Target: a transcriptional regulator with an XRE-family HTH domain, from Desulfobacterales: MAVFADELKRLRQAKQVSTAEAARAVGIPQSRYSELERGVRVAGEGQIERLEKYYEVDAGTLAALMQKQWDELMQAVAA
Starting design, an antibody Fv with a heavy chain (HC) and a light chain (LC): VH: EVQLVESGGGLVQPGGSLRLSCAASEITISKSRMRWVRQAPGKGLEWVSDIDIDGNIRYADSVKGRFSISRDNSKNTMYLQMSDLRAEDTAVYYCARDGYDGFPPPEVWGQGTTVTVSS VL: DIQMTQSPASLSASVGDRVTISCQASQDIYEYLNWYQHKPGRAPKLLIFDATQLQTGVPSRFSGSGSGTHFTLTISSLQPEDIATYYCLQEYSDVYTFGGGTKVEIK

Predicted structure:
Amino acid sequence: MAVFADELKRLRQAKQVSTAEAARAVGIPQSRYSELERGVRVAGEGQIERLEKYYEVDAGTLAALMQKQWDELMQAVAA
Amino acid sequence: EVQLVESGGGLVQPGGSLRLSCAASEITISKSRMRWVRQAPGKGLEWVSDIDIDGNIRYADSVKGRFSISRDNSKNTMYLQMSDLRAEDTAVYYCARDGYDGFPPPEVWGQGTTVTVSS
Amino acid sequence: DIQMTQSPASLSASVGDRVTISCQASQDIYEYLNWYQHKPGRAPKLLIFDATQLQTGVPSRFSGSGSGTHFTLTISSLQPEDIATYYCLQEYSDVYTFGGGTKVEIK
């Protein structure tokens, strides 16, 4: 259900790094990184760009997932 | 509306102890970072401590070893246990809920509780 | 700890003036800089988070800019209700630190 958060966690686990290590590498405070993976925080444009570079995914890939996650949340609230 | 209400402030002698409470309504405190910030008379704001959604705790160097933050999810209440109090701990203590990224709701602060450490 | 240096410490301006407050960090904090408004006897109020993001319910005359080590808060047209002390806060490191504050008064 949290498509951005779930993919972010999958990418980190595939890289076999801790949240602390990933957070440091991309310039995101560790507590915020944890919140991103739990789906309770929205990632900013700069954070998404750094994440896409770090995880070596195409530009816009994680941005699209963030938008999809937001759209799904708004659908659930509207129901 | 989301509200945070601090309590437990008062007058205490140097070396004494006090426990502050921050009771939350309309929100679940375990789903956001919660923090304590203080302001001494005539001074600026100073971050004191926080507890994040994973339960990780951080302290300012000025209070480390003397203050202990905790939360009781069943009572939806955060605490600050203060020990070995000193004159420089005299301040208004605010609790705050992190939430400035849209959903969940915006950041919320309490109105503060005053701690006075005096002989 | 990351030291945050605010300038000026105080300023006076007329209603309608453009006001700019600066905050300098002792090391790279990326975008993790917030601006708070604090009026005596009231709780602090978040204005800007992550350097540039306007908090819900904050008037659009407030804006933030900067990244890395140098940040500014701008009030495009100062209003009487903007009399307050303004603080920057870095939230990048494990120990959060406020700037010393900037007191804004009306001439």
Every structure and every outcome below was computed, not measured, so experiments could well disagree with what is said here about binding.

The first round made one substitution, LC D50->Q, in CDR-L2 (residues are numbered sequentially along each chain). In the starting design, D50 formed a salt bridge with the target's R32. In the D50->Q variant, the interaction with the target was predicted to be greatly weakened, and the starting design stayed the working design. The model could not settle on a reliable placement for Q50, so there were no new contacts to compare. A likely reason is charge: glutamine is polar but neutral, and cannot replace an acid facing an arginine.

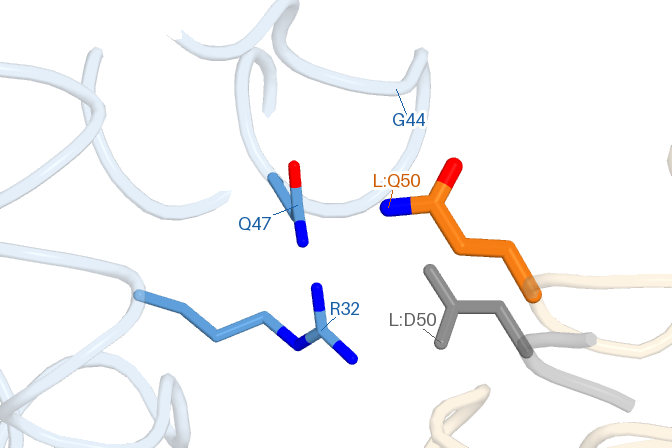
LC D50->Q near the target's R32, G44 and Q47, with the old side chain in gray, the new one in orange and the target's residues in blue. Only one of the repeated predictions is pictured each time, with dashes for its possible hydrogen bonds; the text follows the consensus of the predictions, so the two can differ.

The second round turned to CDR-L1 with LC Y32->F, which removes only a hydroxyl. Y32 packed on the target's G27, I28, P29 and R32, and its side chain hydrogen-bonded to the backbone of G27 and to Q47 and R50. Y32->F was predicted to make binding much stronger, and it became the working design. F32 packed on I28, P29, R32 and Q47. Nearby, LC E31 gained a hydrogen bond to Q47, while LC Y92 lost its packing on G27. Perhaps the ring mattered more here than the hydroxyl, whose burial can be costly.

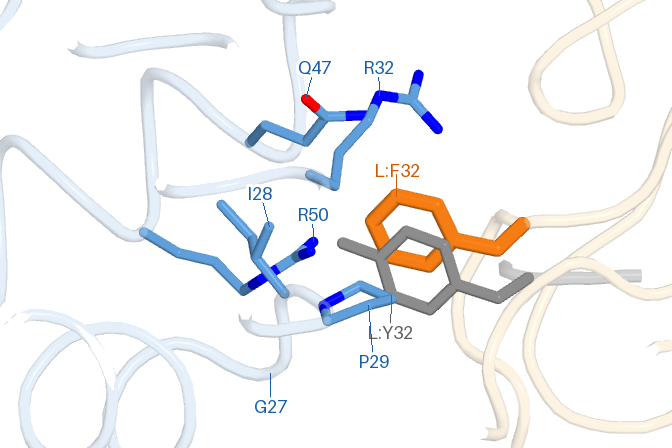
LC Y32->F with the target's G27, I28, P29, R32, Q47 and R50.

Round three paired HC D101->N/LC Y30->L. D101, in CDR-H3, made only marginal contact with the target's R41; Y30, in CDR-L1, packed on G27 and R50. As for D101->N/Y30->L, the binder was predicted to end up binding far worse, and the working design did not change. N101 gained a backbone-to-backbone hydrogen bond with V42 and packed on L73. L30 kept G27 but lost R50, and LC F32 lost I28. Leucine's lack of an aromatic ring may have hurt, but the two substitutions cannot be separated.

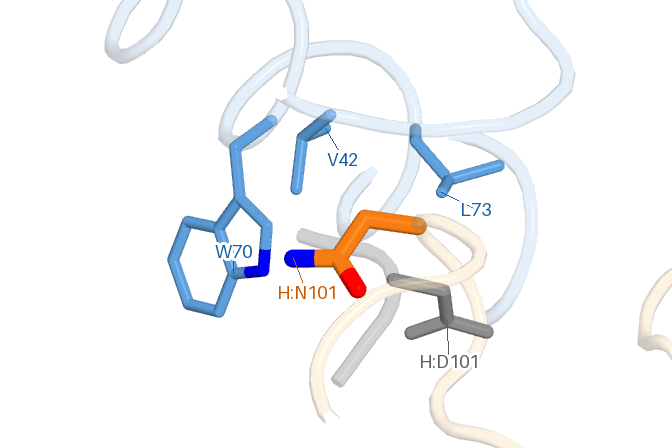
HC D101->N with the target's V42, W70 and L73, the old binder laid onto the new pose.

The next round tried HC Y100->S/LC E91->W, one substitution in each chain's third CDR. Y100 packed on the target's R41, while E91 sat at the edge of P29 with little contact. Y100->S/E91->W: a much worse binder, by prediction, and it was not carried forward. Neither new side chain was placed with confidence, so the contacts offer no explanation. Serine gives up a large aromatic surface and tryptophan gives up a negative charge; either loss could be to blame.

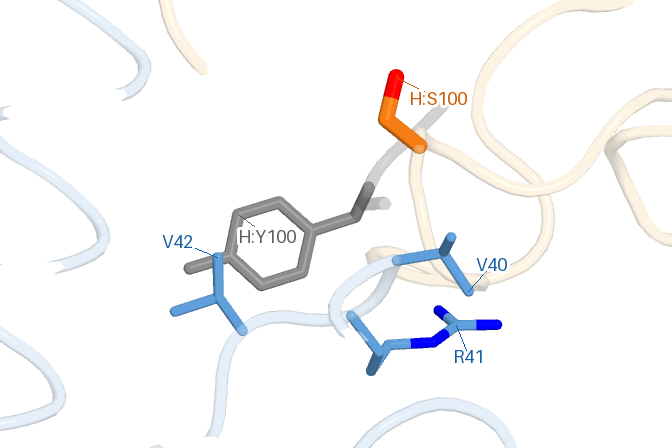
HC Y100->S with the target's V40, R41 and V42, the variant laid onto the earlier design's pose.

Round five combined HC R33->H/HC P105->Y. R33, in CDR-H1, hydrogen-bonded to the target's S31 and formed a salt bridge with E35, but it also lay close to R41, another positive charge. P105, in CDR-H3, had no steady contact. Predicted binding of this binder to the target, given R33->H/P105->Y, rose, and both substitutions entered the working design. H33 hydrogen-bonded to E35, and Y105 still touched nothing steadily. Elsewhere in CDR-H3, the D101 side chain gained a hydrogen bond to the backbone of V42, and F103 gained packing on V77. Relief of the repulsion near R41 is a plausible reason, though the pair was never split.

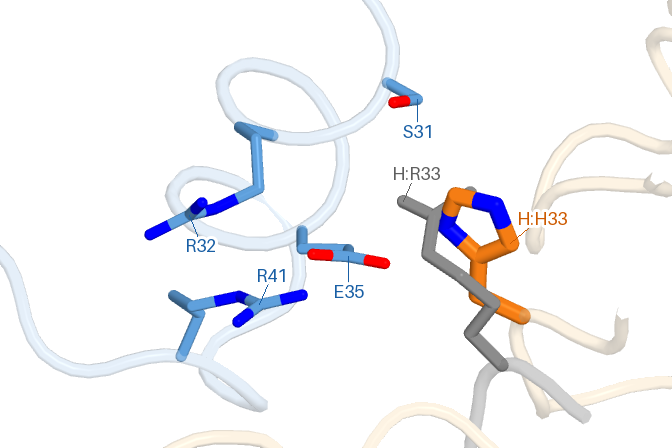
HC R33->H with the target's S31, R32, E35 and R41.

Then came a triple, HC I53->N/HC Y100->N/LC Y92->N. I53, in CDR-H2, packed on the target's E35 and R38; Y100 packed on E35, V40 and R41; and Y92, in CDR-L3, packed on G27 and P29. In the I53->N/Y100->N/Y92->N variant, the interaction with the target was predicted to be greatly weakened, and the working design stood. None of the three asparagines had a reliable modelled position. All three changes swapped a larger, more hydrophobic side chain for a small polar one, which probably cost packing, but no single one can be blamed.

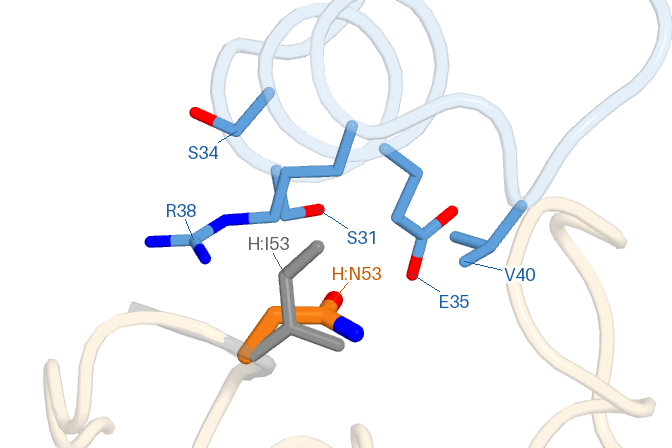
HC I53->N with the target's S31, S34, E35, R38 and V40, the variant laid onto the earlier design's pose.

Round seven returned to CDR-H3 with HC D101->E, which keeps the charge and adds length. D101 now packed on the target's V42, and its side chain hydrogen-bonded to that residue's backbone. D101->E was predicted to make binding no different, and the working design kept D101. E101 only grazed V42 and W70, while the backbone of HC G99 gained a hydrogen bond to R41. That gain may have offset the loss.

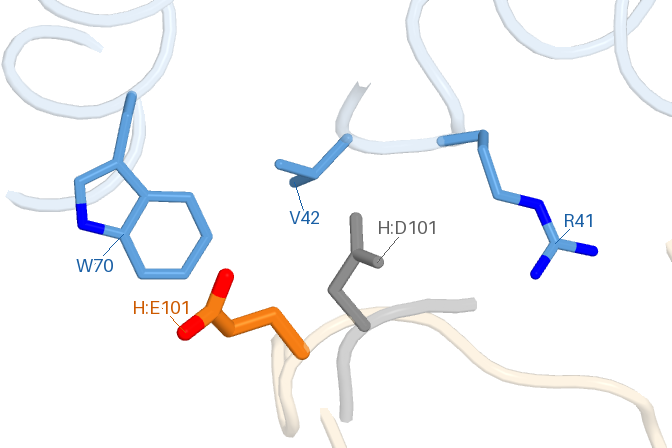
HC D101->E with the target's R41, V42 and W70.

The following round made three substitutions, HC R58->Y/HC F103->I/LC Y96->K. R58, in CDR-H2, had no steady contact; F103, in CDR-H3, packed on the target's W70, L73, M74 and V77; and Y96, in CDR-L3, lay at the fringe of S31. As for R58->Y/F103->I/Y96->K, the binder was predicted to end up binding better, and all three were carried forward. Y58 hydrogen-bonded to S31, I103 packed only on M74, and K96 had no steady contact. HC D52 also gained a hydrogen bond to S31, the G99 backbone gained one to R41, and HC P104 packed on V77. The new polar contacts may have outweighed the packing lost at 103, but the credit belongs to the set.

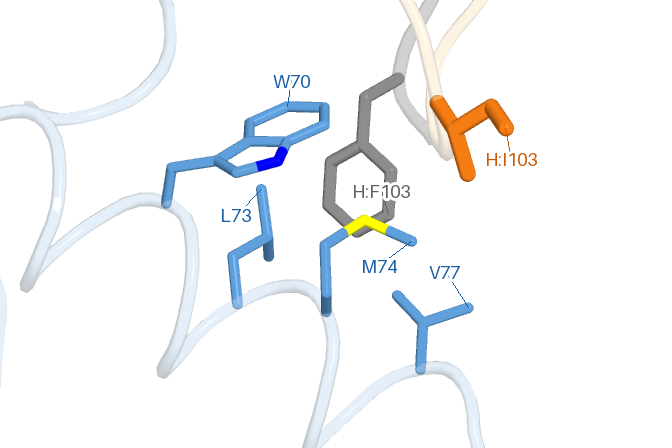
HC F103->I with the target's W70, L73, M74 and V77.

Round nine was another triple, HC G99->E/HC P104->S/LC F32->E. The G99 backbone hydrogen-bonded to the target's R41, P104 packed on V77, and F32 packed on I28, P29, R32 and Q47. G99->E/P104->S/F32->E: a much worse binder, by prediction, and the working design was unchanged. E99 did form a salt bridge with R41, but S104 had only slight contact with L73 and V77, and E32 kept P29 and hydrogen-bonded to Q47. HC D98 moved its salt bridge from R41 to R32, and LC D50 moved the opposite way. Losing the aromatic ring at LC 32 may have contributed, though the three changes cannot be told apart.

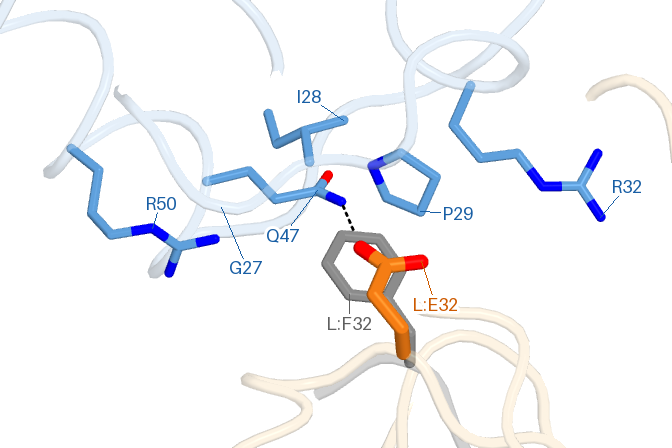
LC F32->E with the target's G27, I28, P29, R32, Q47 and R50.

Round ten put the hydroxyl back with LC F32->Y alone. F32 still packed on the target's I28, P29, R32 and Q47. Predicted binding, given F32->Y, dropped, and F32 stayed. Y32 packed on G27, I28, P29 and R32, and its side chain hydrogen-bonded to the G27 backbone, Q47 and R50, while LC E31 lost packing on Q47. A longer list of contacts came with a poorer prediction, so the contacts alone do not explain it; the cost of burying a hydroxyl is one possibility.

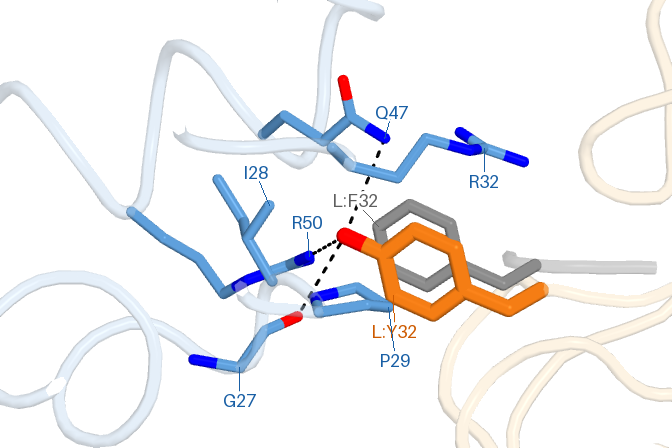
LC F32->Y with the target's G27, I28, P29, R32, Q47 and R50.

The next round tested LC F32->V, trading that same aromatic ring for a small branched side chain. In the F32->V variant, the interaction with the target was predicted to be greatly weakened, and F32 was retained. V32 packed only on P29. On the heavy chain, D52 and Y58 lost their hydrogen bonds to S31, and the G99 backbone lost its bond to R41. Valine is probably too small to cover what phenylalanine covered.

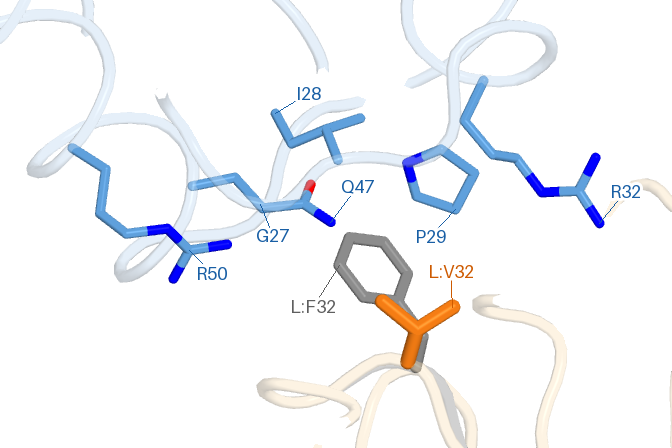
LC F32->V with the target's G27, I28, P29, R32, Q47 and R50.

Round twelve made a conservative-looking substitution in CDR-H2, HC D52->E. D52 packed on the target's S31 and hydrogen-bonded to it. D52->E was predicted to make binding much weaker, and D52 was kept. E52 held both contacts with S31, yet its neighbors suffered: HC D54 lost a hydrogen bond to S34, Y58 lost its bond to S31, and the G99 backbone lost R41. The extra length of glutamate may have disturbed the surroundings.

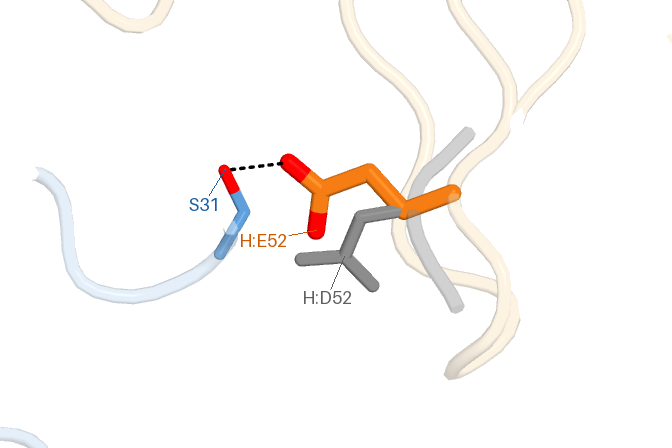
HC D52->E with the target's S31.

Round thirteen reversed the charge at the same site, with HC D52->R/HC Y58->R. Both original residues hydrogen-bonded to the target's S31. As for D52->R/Y58->R, the binder was predicted to end up binding far worse, and neither arginine was carried forward. R52 formed a salt bridge with E35 but lay near the like charge of R41, and R58 hardly reached S31. HC I53 left E35 and R38 for V40, and D54 packed on R38 but lost its hydrogen bond to S34. Added positive charge beside R41 is a likely part of the cause.

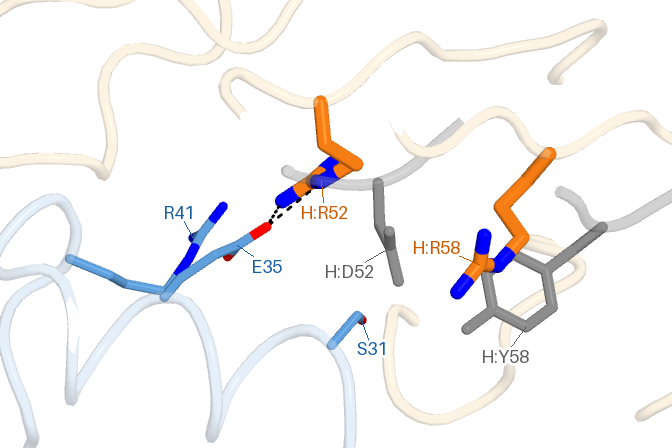
HC D52->R/HC Y58->R with the target's S31, E35 and R41.

Round fourteen went back to CDR-L1 with LC F32->I, a larger aliphatic side chain than valine. F32->I: a much worse binder, by prediction, and F32 remained. Where F32 had packed on the target's I28, P29, R32 and Q47, I32 packed only on P29. LC Y92 lost its packing on P29, and HC D52 and Y58 lost their hydrogen bonds to S31. Bulk without a flat ring seems not to have been enough.

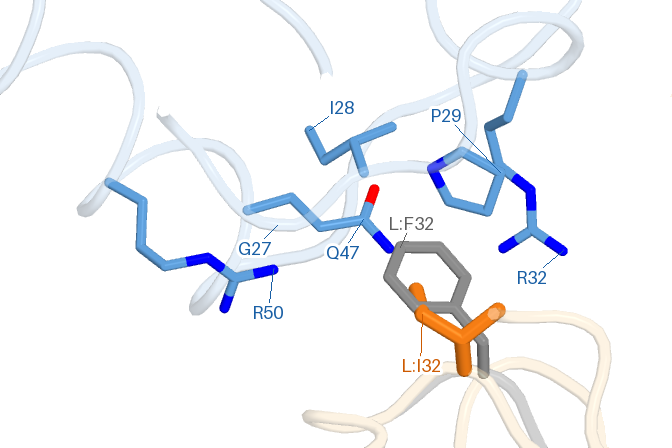
LC F32->I with the target's G27, I28, P29, R32, Q47 and R50.

Round fifteen joined HC D52->I/LC F32->Y. D52 hydrogen-bonded to the target's S31, and F32 packed on I28, P29, R32 and Q47. Predicted binding, given D52->I/F32->Y, dropped sharply, and the working design stood. The modelled pose shifted. I52 packed on E35, and Y32 packed on P29, R32 and Q47 and hydrogen-bonded to Q47. HC H33 exchanged its hydrogen bond to E35 for one to the backbone of V40, and I53 and D54 also packed on V40. Isoleucine cannot make the side-chain hydrogen bond that D52 made, which may have added to the smaller drop seen with F32->Y alone.

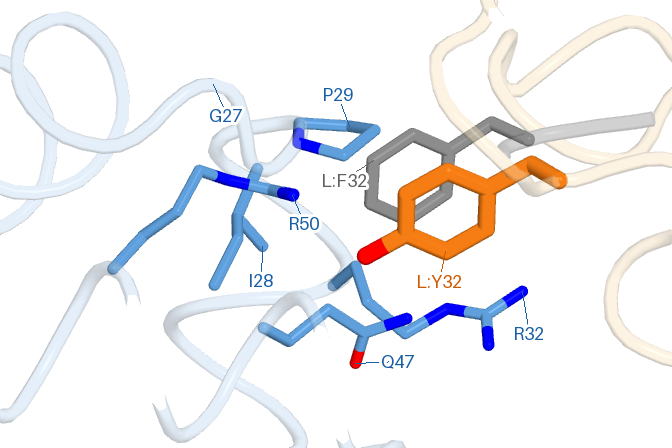
LC F32->Y, from the pair with HC D52->I, with the target's G27, I28, P29, R32, Q47 and R50.

Round sixteen paired HC Y100->G/LC F32->P. Y100 packed on the target's V40 and R41, and F32 had its usual four partners. In the Y100->G/F32->P variant, the interaction with the target was predicted to be greatly weakened, and both aromatic residues were kept. The pose shifted again: G100 had only slight contact with V40, and P32 packed on P29 alone. H33 and I53 lost E35, and D98 exchanged R41 for R32. Two aromatic side chains disappeared at once, which probably explains much of the loss without dividing it between them.

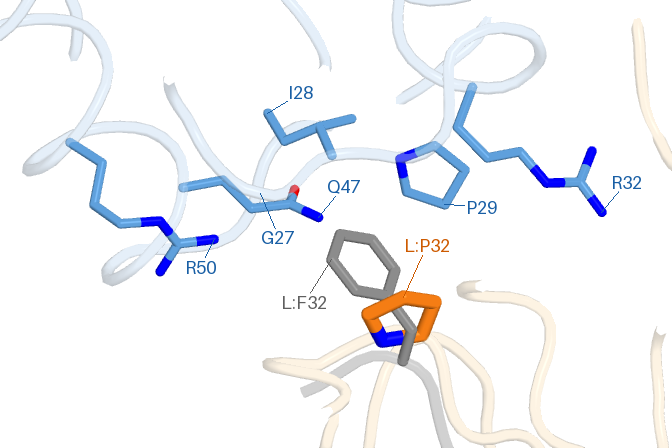
LC F32->P with the target's G27, I28, P29, R32, Q47 and R50.

Round seventeen tried HC H33->F/LC Y30->D. H33 hydrogen-bonded to the target's E35, and Y30 packed on G27 and R50. H33->F/Y30->D was predicted to make binding much weaker, and the working design was unchanged. F33 packed on R32 and D30 only skimmed G27. D98 moved from R41 to R32, the G99 backbone lost R41, and F32 lost R32. Phenylalanine cannot hydrogen-bond to E35 through its side chain, a plausible cost, but the pair leaves the blame shared.

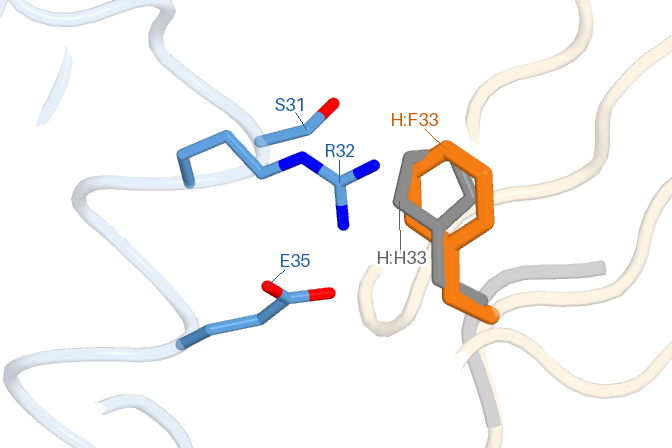
HC H33->F with the target's S31, R32 and E35.

The best design overall was therefore the one from round eight, predicted to bind far better than the start. It carries LC Y32->F, HC R33->H/HC P105->Y and HC R58->Y/HC F103->I/LC Y96->K: VH: EVQLVESGGGLVQPGGSLRLSCAASEITISKSHMRWVRQAPGKGLEWVSDIDIDGNIYYADSVKGRFSISRDNSKNTMYLQMSDLRAEDTAVYYCARDGYDGIPYPEVWGQGTTVTVSS VL: DIQMTQSPASLSASVGDRVTISCQASQDIYEFLNWYQHKPGRAPKLLIFDATQLQTGVPSRFSGSGSGTHFTLTISSLQPEDIATYYCLQEYSDVKTFGGGTKVEIK

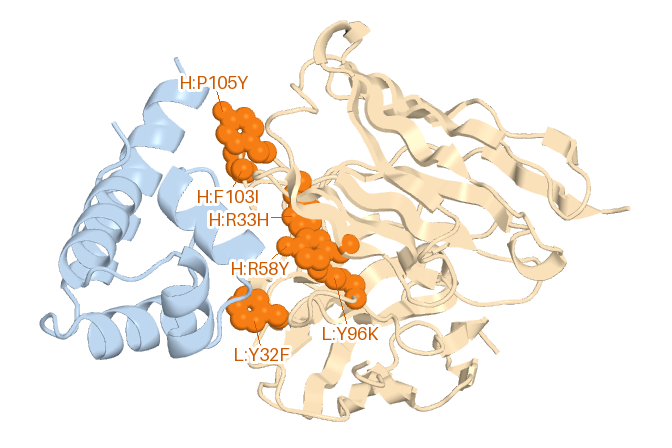
The whole final complex, with the target in pale blue, the binder in pale orange and the side chains that differ from the start as orange spheres.

What, then, do the predictions favor against this target? The clearest lesson is at LC 32, beside I28, P29, R32 and Q47: a phenylalanine. Tyrosine was worse, and valine and isoleucine were far worse, each tested alone; glutamate and proline also failed, but in company. The target's face is rich in arginine, and acids suit it. LC D50 answers R32, where neutral glutamine failed alone. HC D98 and D54 pair with R41 and R38, and LC E31 and E91 with R50 and R32, though the first three were never varied and E91 only alongside another change.

HC D52, at S31, favors a short acid: even glutamate was far worse alone. HC 58 seems to suit a tyrosine that can hydrogen-bond to S31, and HC 33 a histidine that reaches E35, though both arrived with other substitutions. HC Y100 appears to want its aromatic bulk over V40 and R41, since serine, asparagine and glycine all failed there, but never alone. HC I53, LC Y30 and LC Y92 supply further packing, with the same doubt. HC 101 is more forgiving, as glutamate matched aspartate.

The things to avoid are losing the ring at LC 32, neutralizing LC D50, lengthening HC D52 and, more tentatively, placing new positive charge near R41. A longer list of contacts is no guarantee either, as tyrosine at LC 32 showed.